# Mutating a nanobody against hemerythrin

A glutamate, charged and carried on a helix near a phenylalanine and a tryptophan, was the landmark of this site on hemerythrin. The target came from a bilaterian animal, and its sequence may be one domain of the protein. The binder was a 118-residue nanobody (VHH).

Target sequence: MGKHAIPEPYKWNDSFQVFYDSIDKQHQGLFDGVFAVEKAPGDGGKLAALVKIVGDHFSAEEAMMTAKNYPAFSDHKAKHDEFLGTIKGLSAPVDGKTVDFAKDWLVNHIKEIDFGYKGKL

Starting nanobody: QVQLVETGGGLVQPGGSLKLSCAASGSGFQFMTLGWYRQAPGKQRELVATMGSDGKTKSEDSVKGRFTISRDNAKNTVYLQMNSLKPEDTAVYYCNAESIANPEDNYWGQGTQVTVSS

Predicted starting complex, target first:
């Protein structure tokens, strides 16, 4: 069993809150982006949109961390860079195991890594 | 759910070369950070090289320029090319795979012996 439940349908819910309005909204967009790819795996446009919103979100989140000299910033950014580099290598059609990977990554990243900055940004 | 099997170890003279292979069974190989570790008798297991799912590599200083990690996702296989081998490279070499999405999906092979000696 994975450490954290994967929502079905794949949508953000309050268990993912980090309590920064901009980040929580961006996370909702990431869930929507992954779900859109799941529903239209042959649509290269939806994949490209997901890659863009992931990149934009990581930049915004990292900026908040650097503004506060967040101690785990370098480790956190390394996980962002690896995921972004991985999804930039994907092509449509996106198969089910790749969708499952993205779902798992986002859920676990929020609850295991992002939760570390609650109250500190 | 992922099994890893290392092959390619053996006895080689100083200055020689070996190429280790690690074949993975199961799914999700392309989304894993892959690594080679080694353990000499009486020593702790140490990292040799890693390759992220994005293709970025890291190597320990003692093997830089001599060892190269590579992967072939189509064959679910990771390699370690070892050149200019030295007696201090003698160890059991282990393959490791860890999911970047779920770190509890972390798997090890049983190892392959590399012996560098005259």
């Amino acid at each position: 069993m994975g450490k954290h439940a994967i929502p079905e349908p794949y949508k953000w819910n309050d268990s993912f809150q980090v309590f920064y309005d901009s980040i929580d909204k961006q996370h909702q967009g990431l869930f929507d982006g992954v779900f859109a790819v799941e529903k239209a795996p042959g649509d290269g446009g939806k994949l490209a949109a997901l890659v863009k919103i992931v990149g934009d979100h990581f930049s915004a989140e990292e900026a908040m961390m650097t503004a506060k000299n967040y101690p785990a910033f370098s480790d956190h950014k390394a996980k962002h860079d690896e995921f972004l580099g991985t999804i930039k290598g994907l092509s449509a059609p996106v198969d089910g195991k790749t969708v499952d990977f993205a779902k798992d990554w986002l859920v676990n990243h929020i609850k295991e890594i992002d939760f570390g900055y609650k109250g500190k940004l | 759910q992922v099994q890893l099997v290392e092959t390619g170890g053996g006895l080689v003279q100083p200055g020689g070369s070996l190429k280790l292979s690690c074949a993975a069974s199961g799914s999700g190989f392309q989304f894993m950070t892959l690594g080679w570790y080694r353990q000499a008798p009486g020593k702790q297991r140490e990292l040799v090289a890693t390759m992220g799912s994005d293709g970025k590599t890291k190597s320990e200083d003692s093997v830089k320029g001599r060892f190269t990690i590579s992967r072939d996702n189509a064959k679910n296989t990771v390699y370690l090319q070892m050149n200019s081998l030295k007696p201090e490279d003698t160890a059991v070499y282990y393959c490791n795979a860890e999911s970047i999405a779920n770190p509890e999906d972390n798997y090890w092979g049983q190892g392959t012996q590399v012996t560098v000696s005259s």

All structures and outcomes here were computed, and none was measured. Residues are numbered sequentially along each chain, not by an antibody scheme.

The site consisted of the target's helical residues K79, D81, E82, F83, G85, T86, K97, T98, F101, D104, W105 and N108, together with the loop residues M1, G2 and K3. In the starting model, the binder's CDR1 placed F31 against target T86, T98 and F101, while T33 made a hydrogen bond to the glutamate, E82. In CDR2, S53 had a backbone hydrogen bond with target E82 and a hydrogen bond to T86, and D54 lay against target E82 and G85. From CDR3, I100 rested on target E82, F101 and W105. The binder's A101 met target F101, D104 and W105 and had a backbone hydrogen bond with N108, and the binder's E104 touched target G2.

Each trial mutated the parent, meaning the best design up to that point, and was compared with it.

Trial 1. T33W+D54L was predicted to bind far more weakly than the starting design. In the parent, the binder's T33 gave a hydrogen bond to target E82, and D54 sat close to the same carboxylate despite sharing its charge. Leucine removed that like charge, but the variant could not be placed reliably on the target. Two largely hydrophobic side chains, one of them very bulky, may have been poor neighbours for a glutamate, though their effects could not be separated.

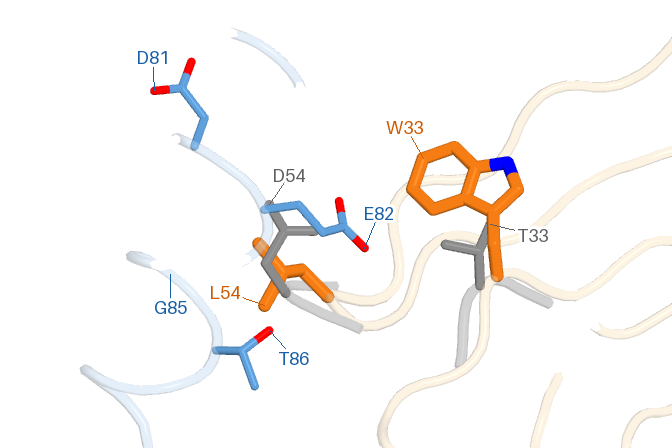
T33W+D54L near target D81, E82, G85 and T86, with old side chains in gray, new ones in orange and target residues in blue. These views use one predicted model apiece and draw its polar contacts as dashes; the text follows the consensus of the predictions, so the two can differ.

Trial 2. S53D+D54S, both in CDR2, was far inferior by the score. The pair in effect moved an aspartate back by one position, into the place where the binder's serine had been hydrogen-bonded to target E82 and T86. No dependable model of the complex emerged. A carboxylate at 53 would plausibly have been both crowded and repelled by E82, although it was not tested alone.

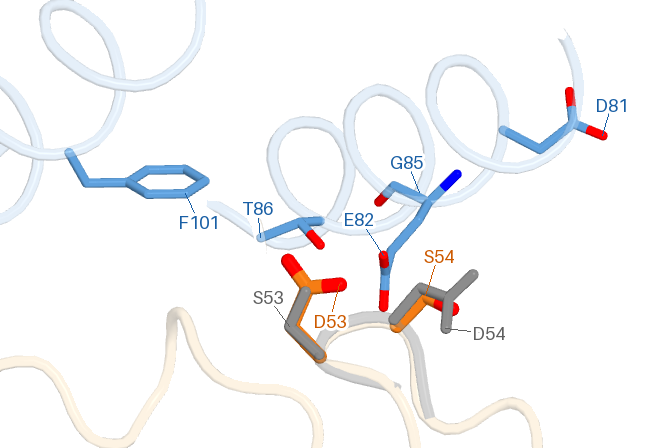
S53D+D54S laid onto the parent's pose, with target D81, E82, G85, T86 and F101.

Trial 3. F31L+D54E was expected to hurt badly. The ring of the binder's F31 had covered target T86, T98 and F101, and leucine offered a smaller surface with no flat aromatic face. At 54, glutamate kept the negative charge near target E82 and gave it a longer reach. Either change could have mattered, and the binding mode was too uncertain to show new contacts.

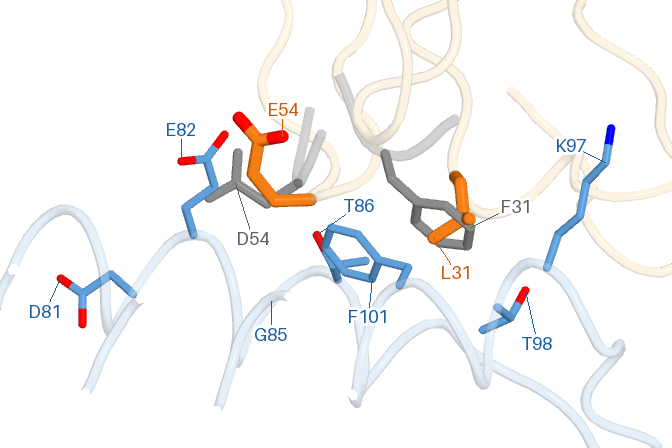
F31L+D54E among target E82, G85, T86, T98 and F101.

Trial 4. With S53Y+K56H, predicted binding became much weaker. The binder's K56, in CDR2, had only grazed target D81, whereas S53 was held against the helix by its hydrogen bonds to E82 and T86. The variant had no trustworthy pose. A tyrosine ring may not have fitted where serine had been, but the loss of a full positive charge near D81 could also have contributed.

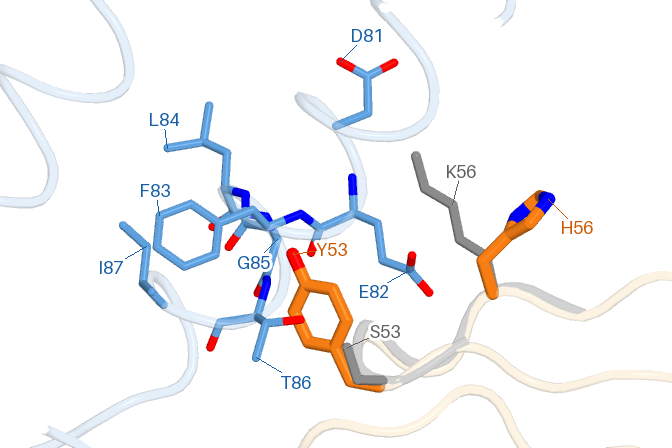
S53Y+K56H laid onto the parent's pose, beside the target stretch from D81 to I87.

Trial 5. S53A alone was inferior by the score. Alanine kept the backbone hydrogen bond with target E82 but, lacking a hydroxyl, lost the bond to T86. The complex was still modelled, so the smaller side chain evidently fitted. The missing polar contact was the simplest explanation for the decline.

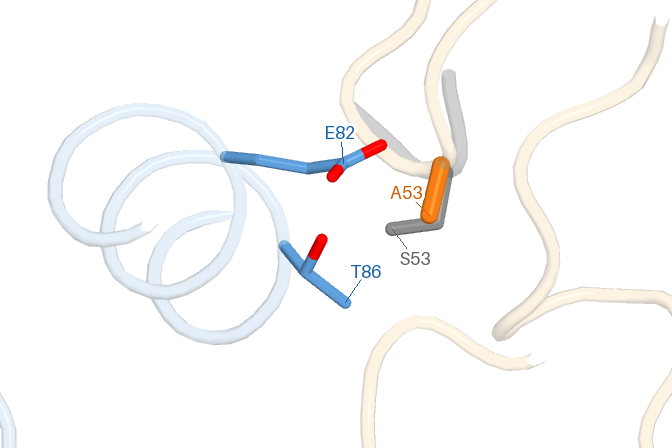
S53A next to target E82 and T86.

Trial 6. S53A+D54N came out about level with the parent, which was retained. The binder's A53 again went without the bond to target T86. N54 lay against target E82 and G85 as aspartate had, now without the like charge, while the binder's I100 lost its packing with target W105. Set beside trial 5, this suggested that neutralizing position 54 had offset the cost of alanine.

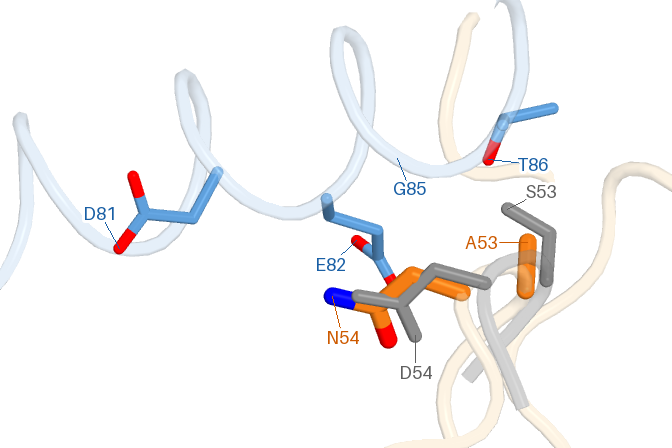
S53A+D54N with target D81, E82, G85 and T86.

Trial 7. S53A+E98Q was predicted to bind more tightly, and it became the parent with both mutations carried forward. A53 kept only its backbone hydrogen bond with target E82, just as in trial 5. Because S53A alone had been unfavorable, the gain pointed to E98Q in the binder's CDR3. Contacts did not explain it, since neither glutamate nor glutamine at 98 touched the target consistently. Removing a negative charge may have eased the approach to the acidic part of the site, or altered how the loop sat.

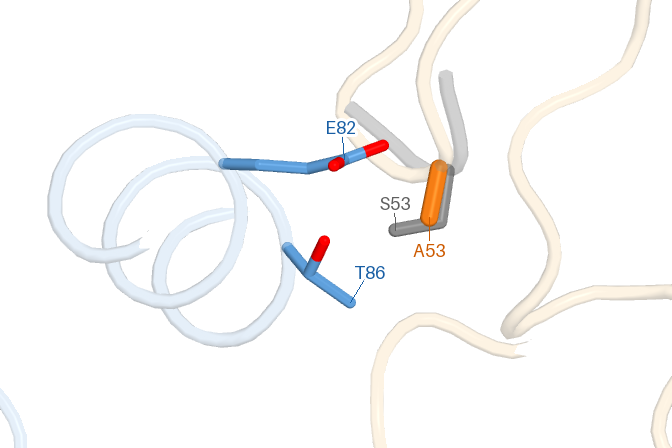
S53A, one mutation of the pair, beside target E82 and T86.

Trial 8. A101V+N102S, in CDR3, was expected to hurt. Valine at the binder's position 101 still met target F101, D104 and W105, but the backbone hydrogen bond with N108 gave way to simple packing. The parent's N102 had made a hydrogen bond to the backbone of target M1, whereas the shorter serine only brushed M1, G2 and K3. A branched side chain might have nudged the loop out of position, or serine might have lacked the reach. Each position lost a hydrogen bond, and neither could be singled out.

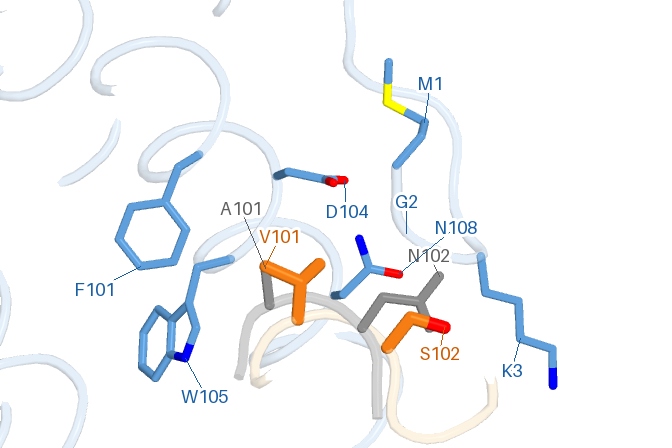
A101V+N102S with target M1, G2, K3, F101, D104, W105 and N108.

Trial 9. By the score, G52N+I100Y was far inferior. The binder's G52, in CDR2, had been in marginal contact with target E82. I100 had nestled against target E82 and F101 and, in this parent, had a backbone hydrogen bond with W105. Both mutations added bulk near the glutamate, and the prediction settled on no convincing complex. Crowding was a reasonable guess, and glycine may also have allowed a backbone shape that CDR2 needed.

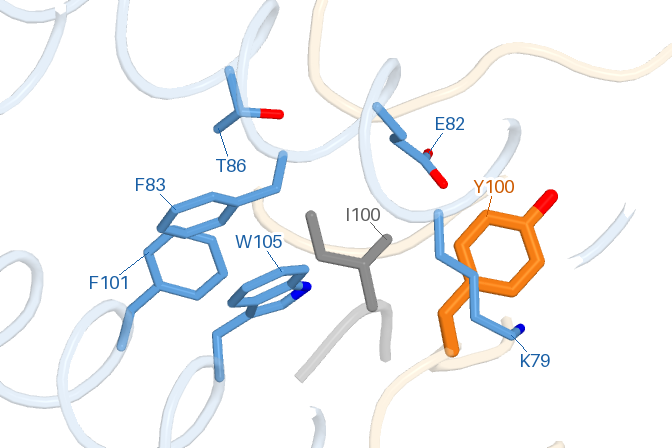
I100Y laid onto the parent's pose, with target K79, E82, F83, T86, F101 and W105.

Trial 10. I100V on its own was predicted to weaken binding. Valine preserved the binder's packing with target E82 and F101, but the backbone hydrogen bond with W105 disappeared. Valine is only one carbon smaller than isoleucine, so a slightly looser fit may have let the loop shift. With trial 9, this hinted that the space suited a hydrophobic side chain of about isoleucine's size.

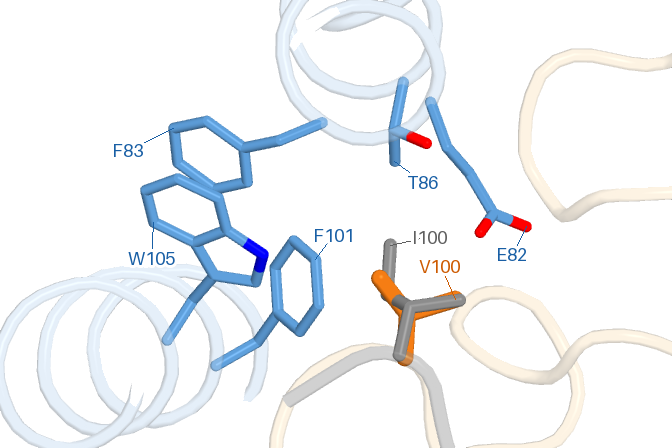
I100V among target E82, F83, T86, F101 and W105.

Trial 11. For D54G+A101R, the expectation was a severe loss of binding. Glycine removed the side chain that had lain against target E82 and G85. Arginine put a long, charged group where the binder's alanine had tucked against target F101, D104 and W105. A salt bridge to D104 was chemically conceivable, but the variant yielded no credible pose. Lack of room at 101 would agree with trial 8, although added flexibility in CDR2 was another possible cause.

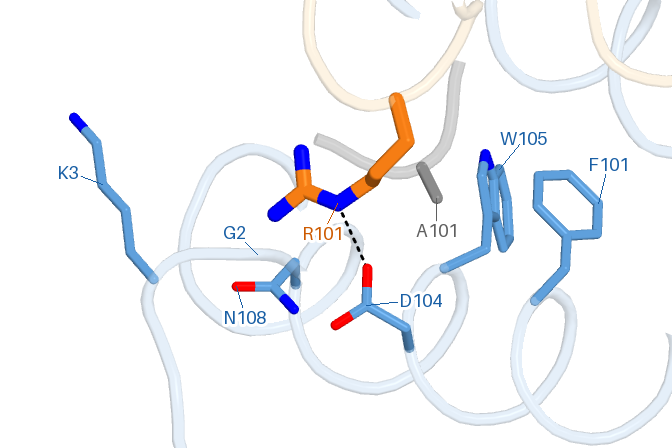
A101R, one mutation of the pair, near target F101, D104, W105 and N108.

Trial 12. D54N alone left predicted binding essentially unchanged, and it was not carried forward. The binder's asparagine kept the contacts with target E82 and G85 and removed the like-charge pairing. That pairing therefore seemed to cost this parent little, and the compensation suggested by trial 6 did not amount to a general benefit.

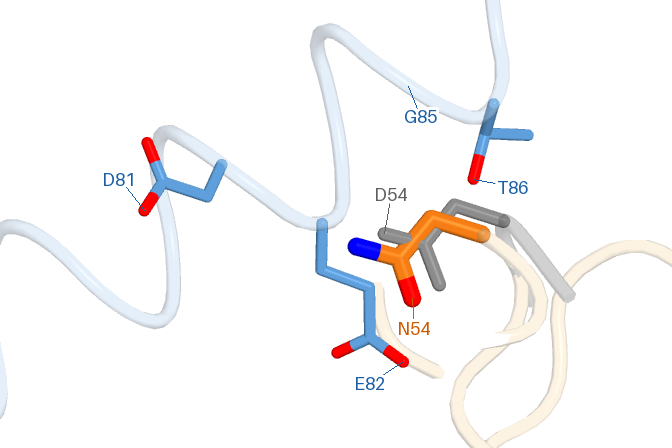
D54N beside target D81, E82, G85 and T86.

Trial 13. D54S+I100V was neither superior nor inferior by the score, so the parent stayed. The binder's S54 remained against target G85 and formed both backbone and side-chain hydrogen bonds with E82. Meanwhile V100 again lacked the bond with target W105, and the binder's T33 lost its hydrogen bond to E82. Since I100V alone had been unfavorable, serine appeared to make up the difference, perhaps by offering the glutamate a donor in place of a like charge.

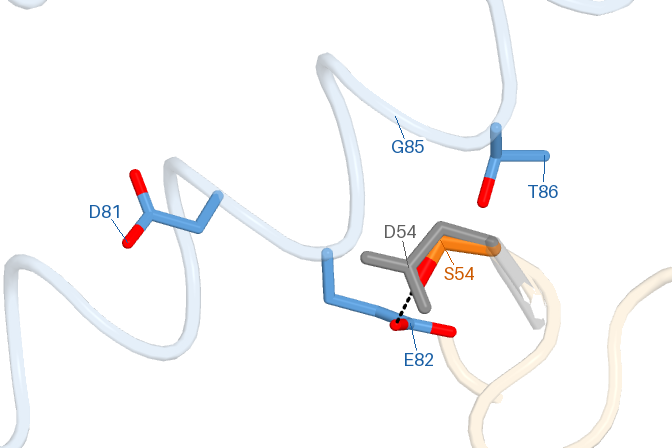
D54S, one mutation of the pair, with target D81, E82, G85 and T86.

Trial 14. A53V was predicted to bind far more weakly. The binder's alanine had sat close enough to target E82 for a backbone hydrogen bond, and with valine the complex could no longer be modelled with confidence. As a single mutation, this was the clearest evidence that position 53 had little room. Serine and alanine had both been accommodated, whereas every variant with aspartate, tyrosine or valine there had lost a reliable pose.

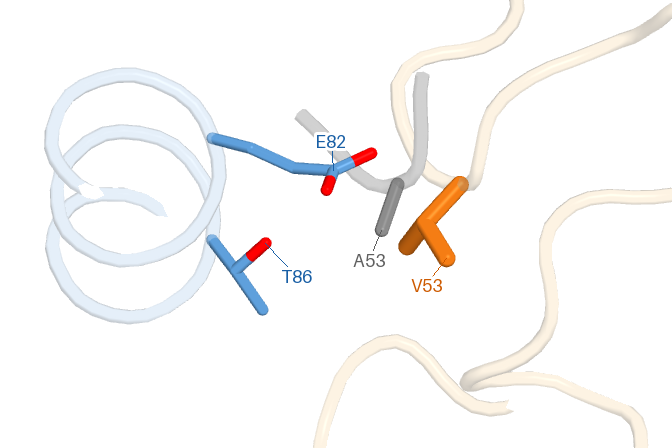
A53V next to target E82 and T86.

Trial 15. S27D, in CDR1, was expected to help, and it joined the parent. The binder's serine had made no lasting contact with the target, but aspartate formed a salt bridge with target K97. Nothing else was mutated, so the gain belonged to this change. It probably came from adding a complementary charge at the rim of the interface, where there was no existing contact to give up.

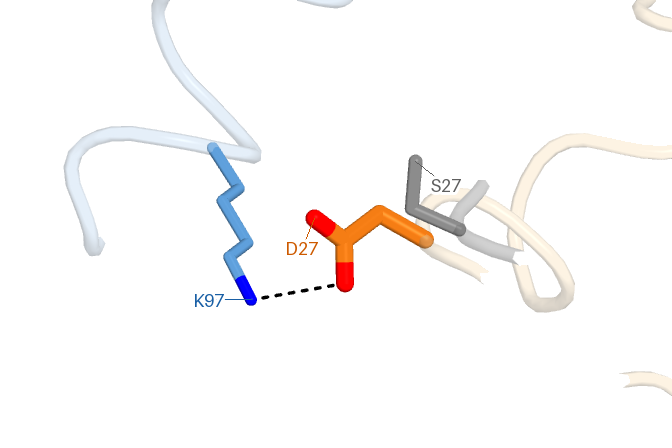
S27D with target K97.

Trial 16. Q30R+P103E made no clear difference to predicted binding and was set aside. In CDR1, the binder's Q30 had skimmed target T98, and arginine made similarly faint contact with L90. In CDR3, P103 had no regular partner, while glutamate formed a salt bridge with target K79. Either that bridge was worth little, or its benefit was cancelled by the arginine or by the loss of proline's rigidity.

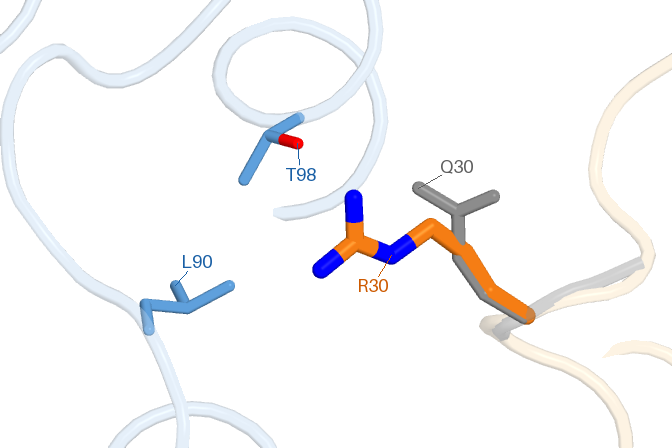
Q30R, one mutation of the pair, near target L90 and T98.

Trial 17. T33R+P103E was superior by the score, and both mutations entered the parent. The binder's R33 replaced threonine's hydrogen bond to target E82 with a salt bridge, though it also came close to the like charge of K79. E103 again bridged to target K79 and may have softened that repulsion. The contrast with trial 16 suggested a role for R33, but neither mutation was tested alone, so the gain belonged to the pair.

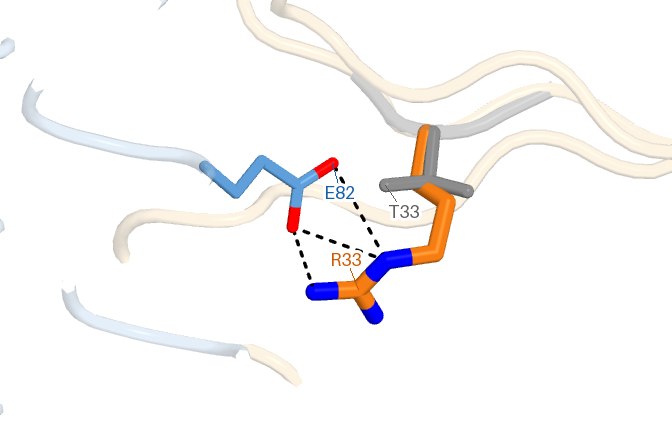
T33R, one mutation of the pair, with target E82.

Trial 18. F31Y+D54S was expected to hurt greatly, and the parent was kept. The binder's Y31 retained the packing with target T86, T98 and F101 and added a hydrogen bond to T98. S54 kept the contact with target G85 and the backbone hydrogen bond with T86 that D54 made in this parent. However, it lost contact with E82 and formed none of the bonds to it seen in trial 13. These modest changes did not account for so large a drop. Burying the tyrosine hydroxyl may have been costly, or serine may have been less useful once R33 engaged the glutamate.

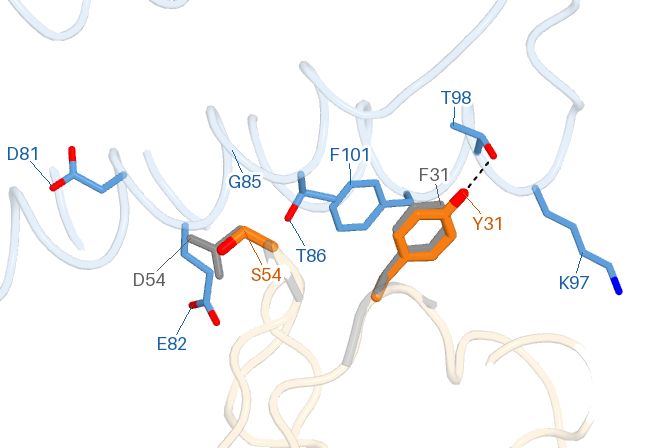
F31Y+D54S among target E82, G85, T86, K97, T98 and F101.

The best design overall was that of trial 17, carrying S27D+T33R+S53A+E98Q+P103E. It was predicted to bind far more tightly than the starting nanobody, and its interface was modelled with confidence. In that model, the binder's I100 again packed with target W105, N102 rested against target G2, and E104 formed a salt bridge with target K3.

Final nanobody: QVQLVETGGGLVQPGGSLKLSCAASGDGFQFMRLGWYRQAPGKQRELVATMGADGKTKSEDSVKGRFTISRDNAKNTVYLQMNSLKPEDTAVYYCNAQSIANEEDNYWGQGTQVTVSS

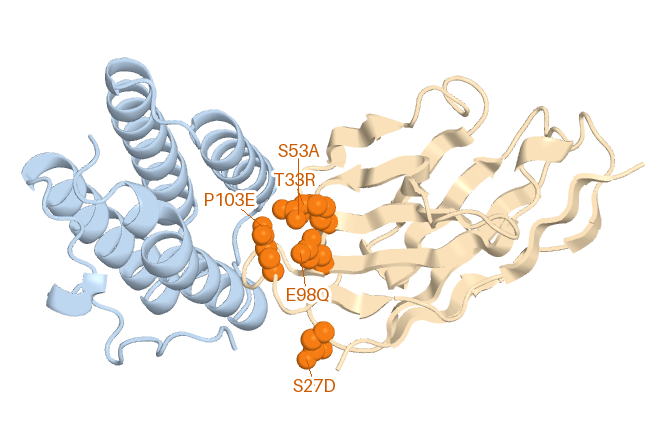
The whole final complex, with the target in pale blue, the binder in pale orange and the side chains that differ from the start as orange spheres.

The predictions favored a closely fitted hydrophobic centre on this target. The binder's F31 covered target T86, T98 and F101, while I100 and A101 met the aromatic pair F101 and W105, with a backbone hydrogen bond from A101 to target N108. No replacement at these binder positions gave an improved design, although only I100V was tested alone. Phenylalanine at 31, isoleucine at 100 and alanine at 101 remained the best-supported choices.

Around target E82, the models favored a small residue at binder position 53, either serine or alanine, and an arginine at 33 when accompanied by glutamate at 103. Position 54 accepted aspartate or asparagine about equally, and serine in one setting. At the rim, the predictions favored acidic residues facing the target's lysines, most clearly D27 opposite K97, with E103 opposite K79 and E104 opposite K3 also present in the final model. They also preferred neutral glutamine to glutamate at binder position 98, for reasons the contacts left open. The main things to avoid were a branched or larger side chain at 53, a shorter one at 100 and, on the weaker evidence of paired mutations, bulky hydrophobic groups beside E82 or extra size at 101.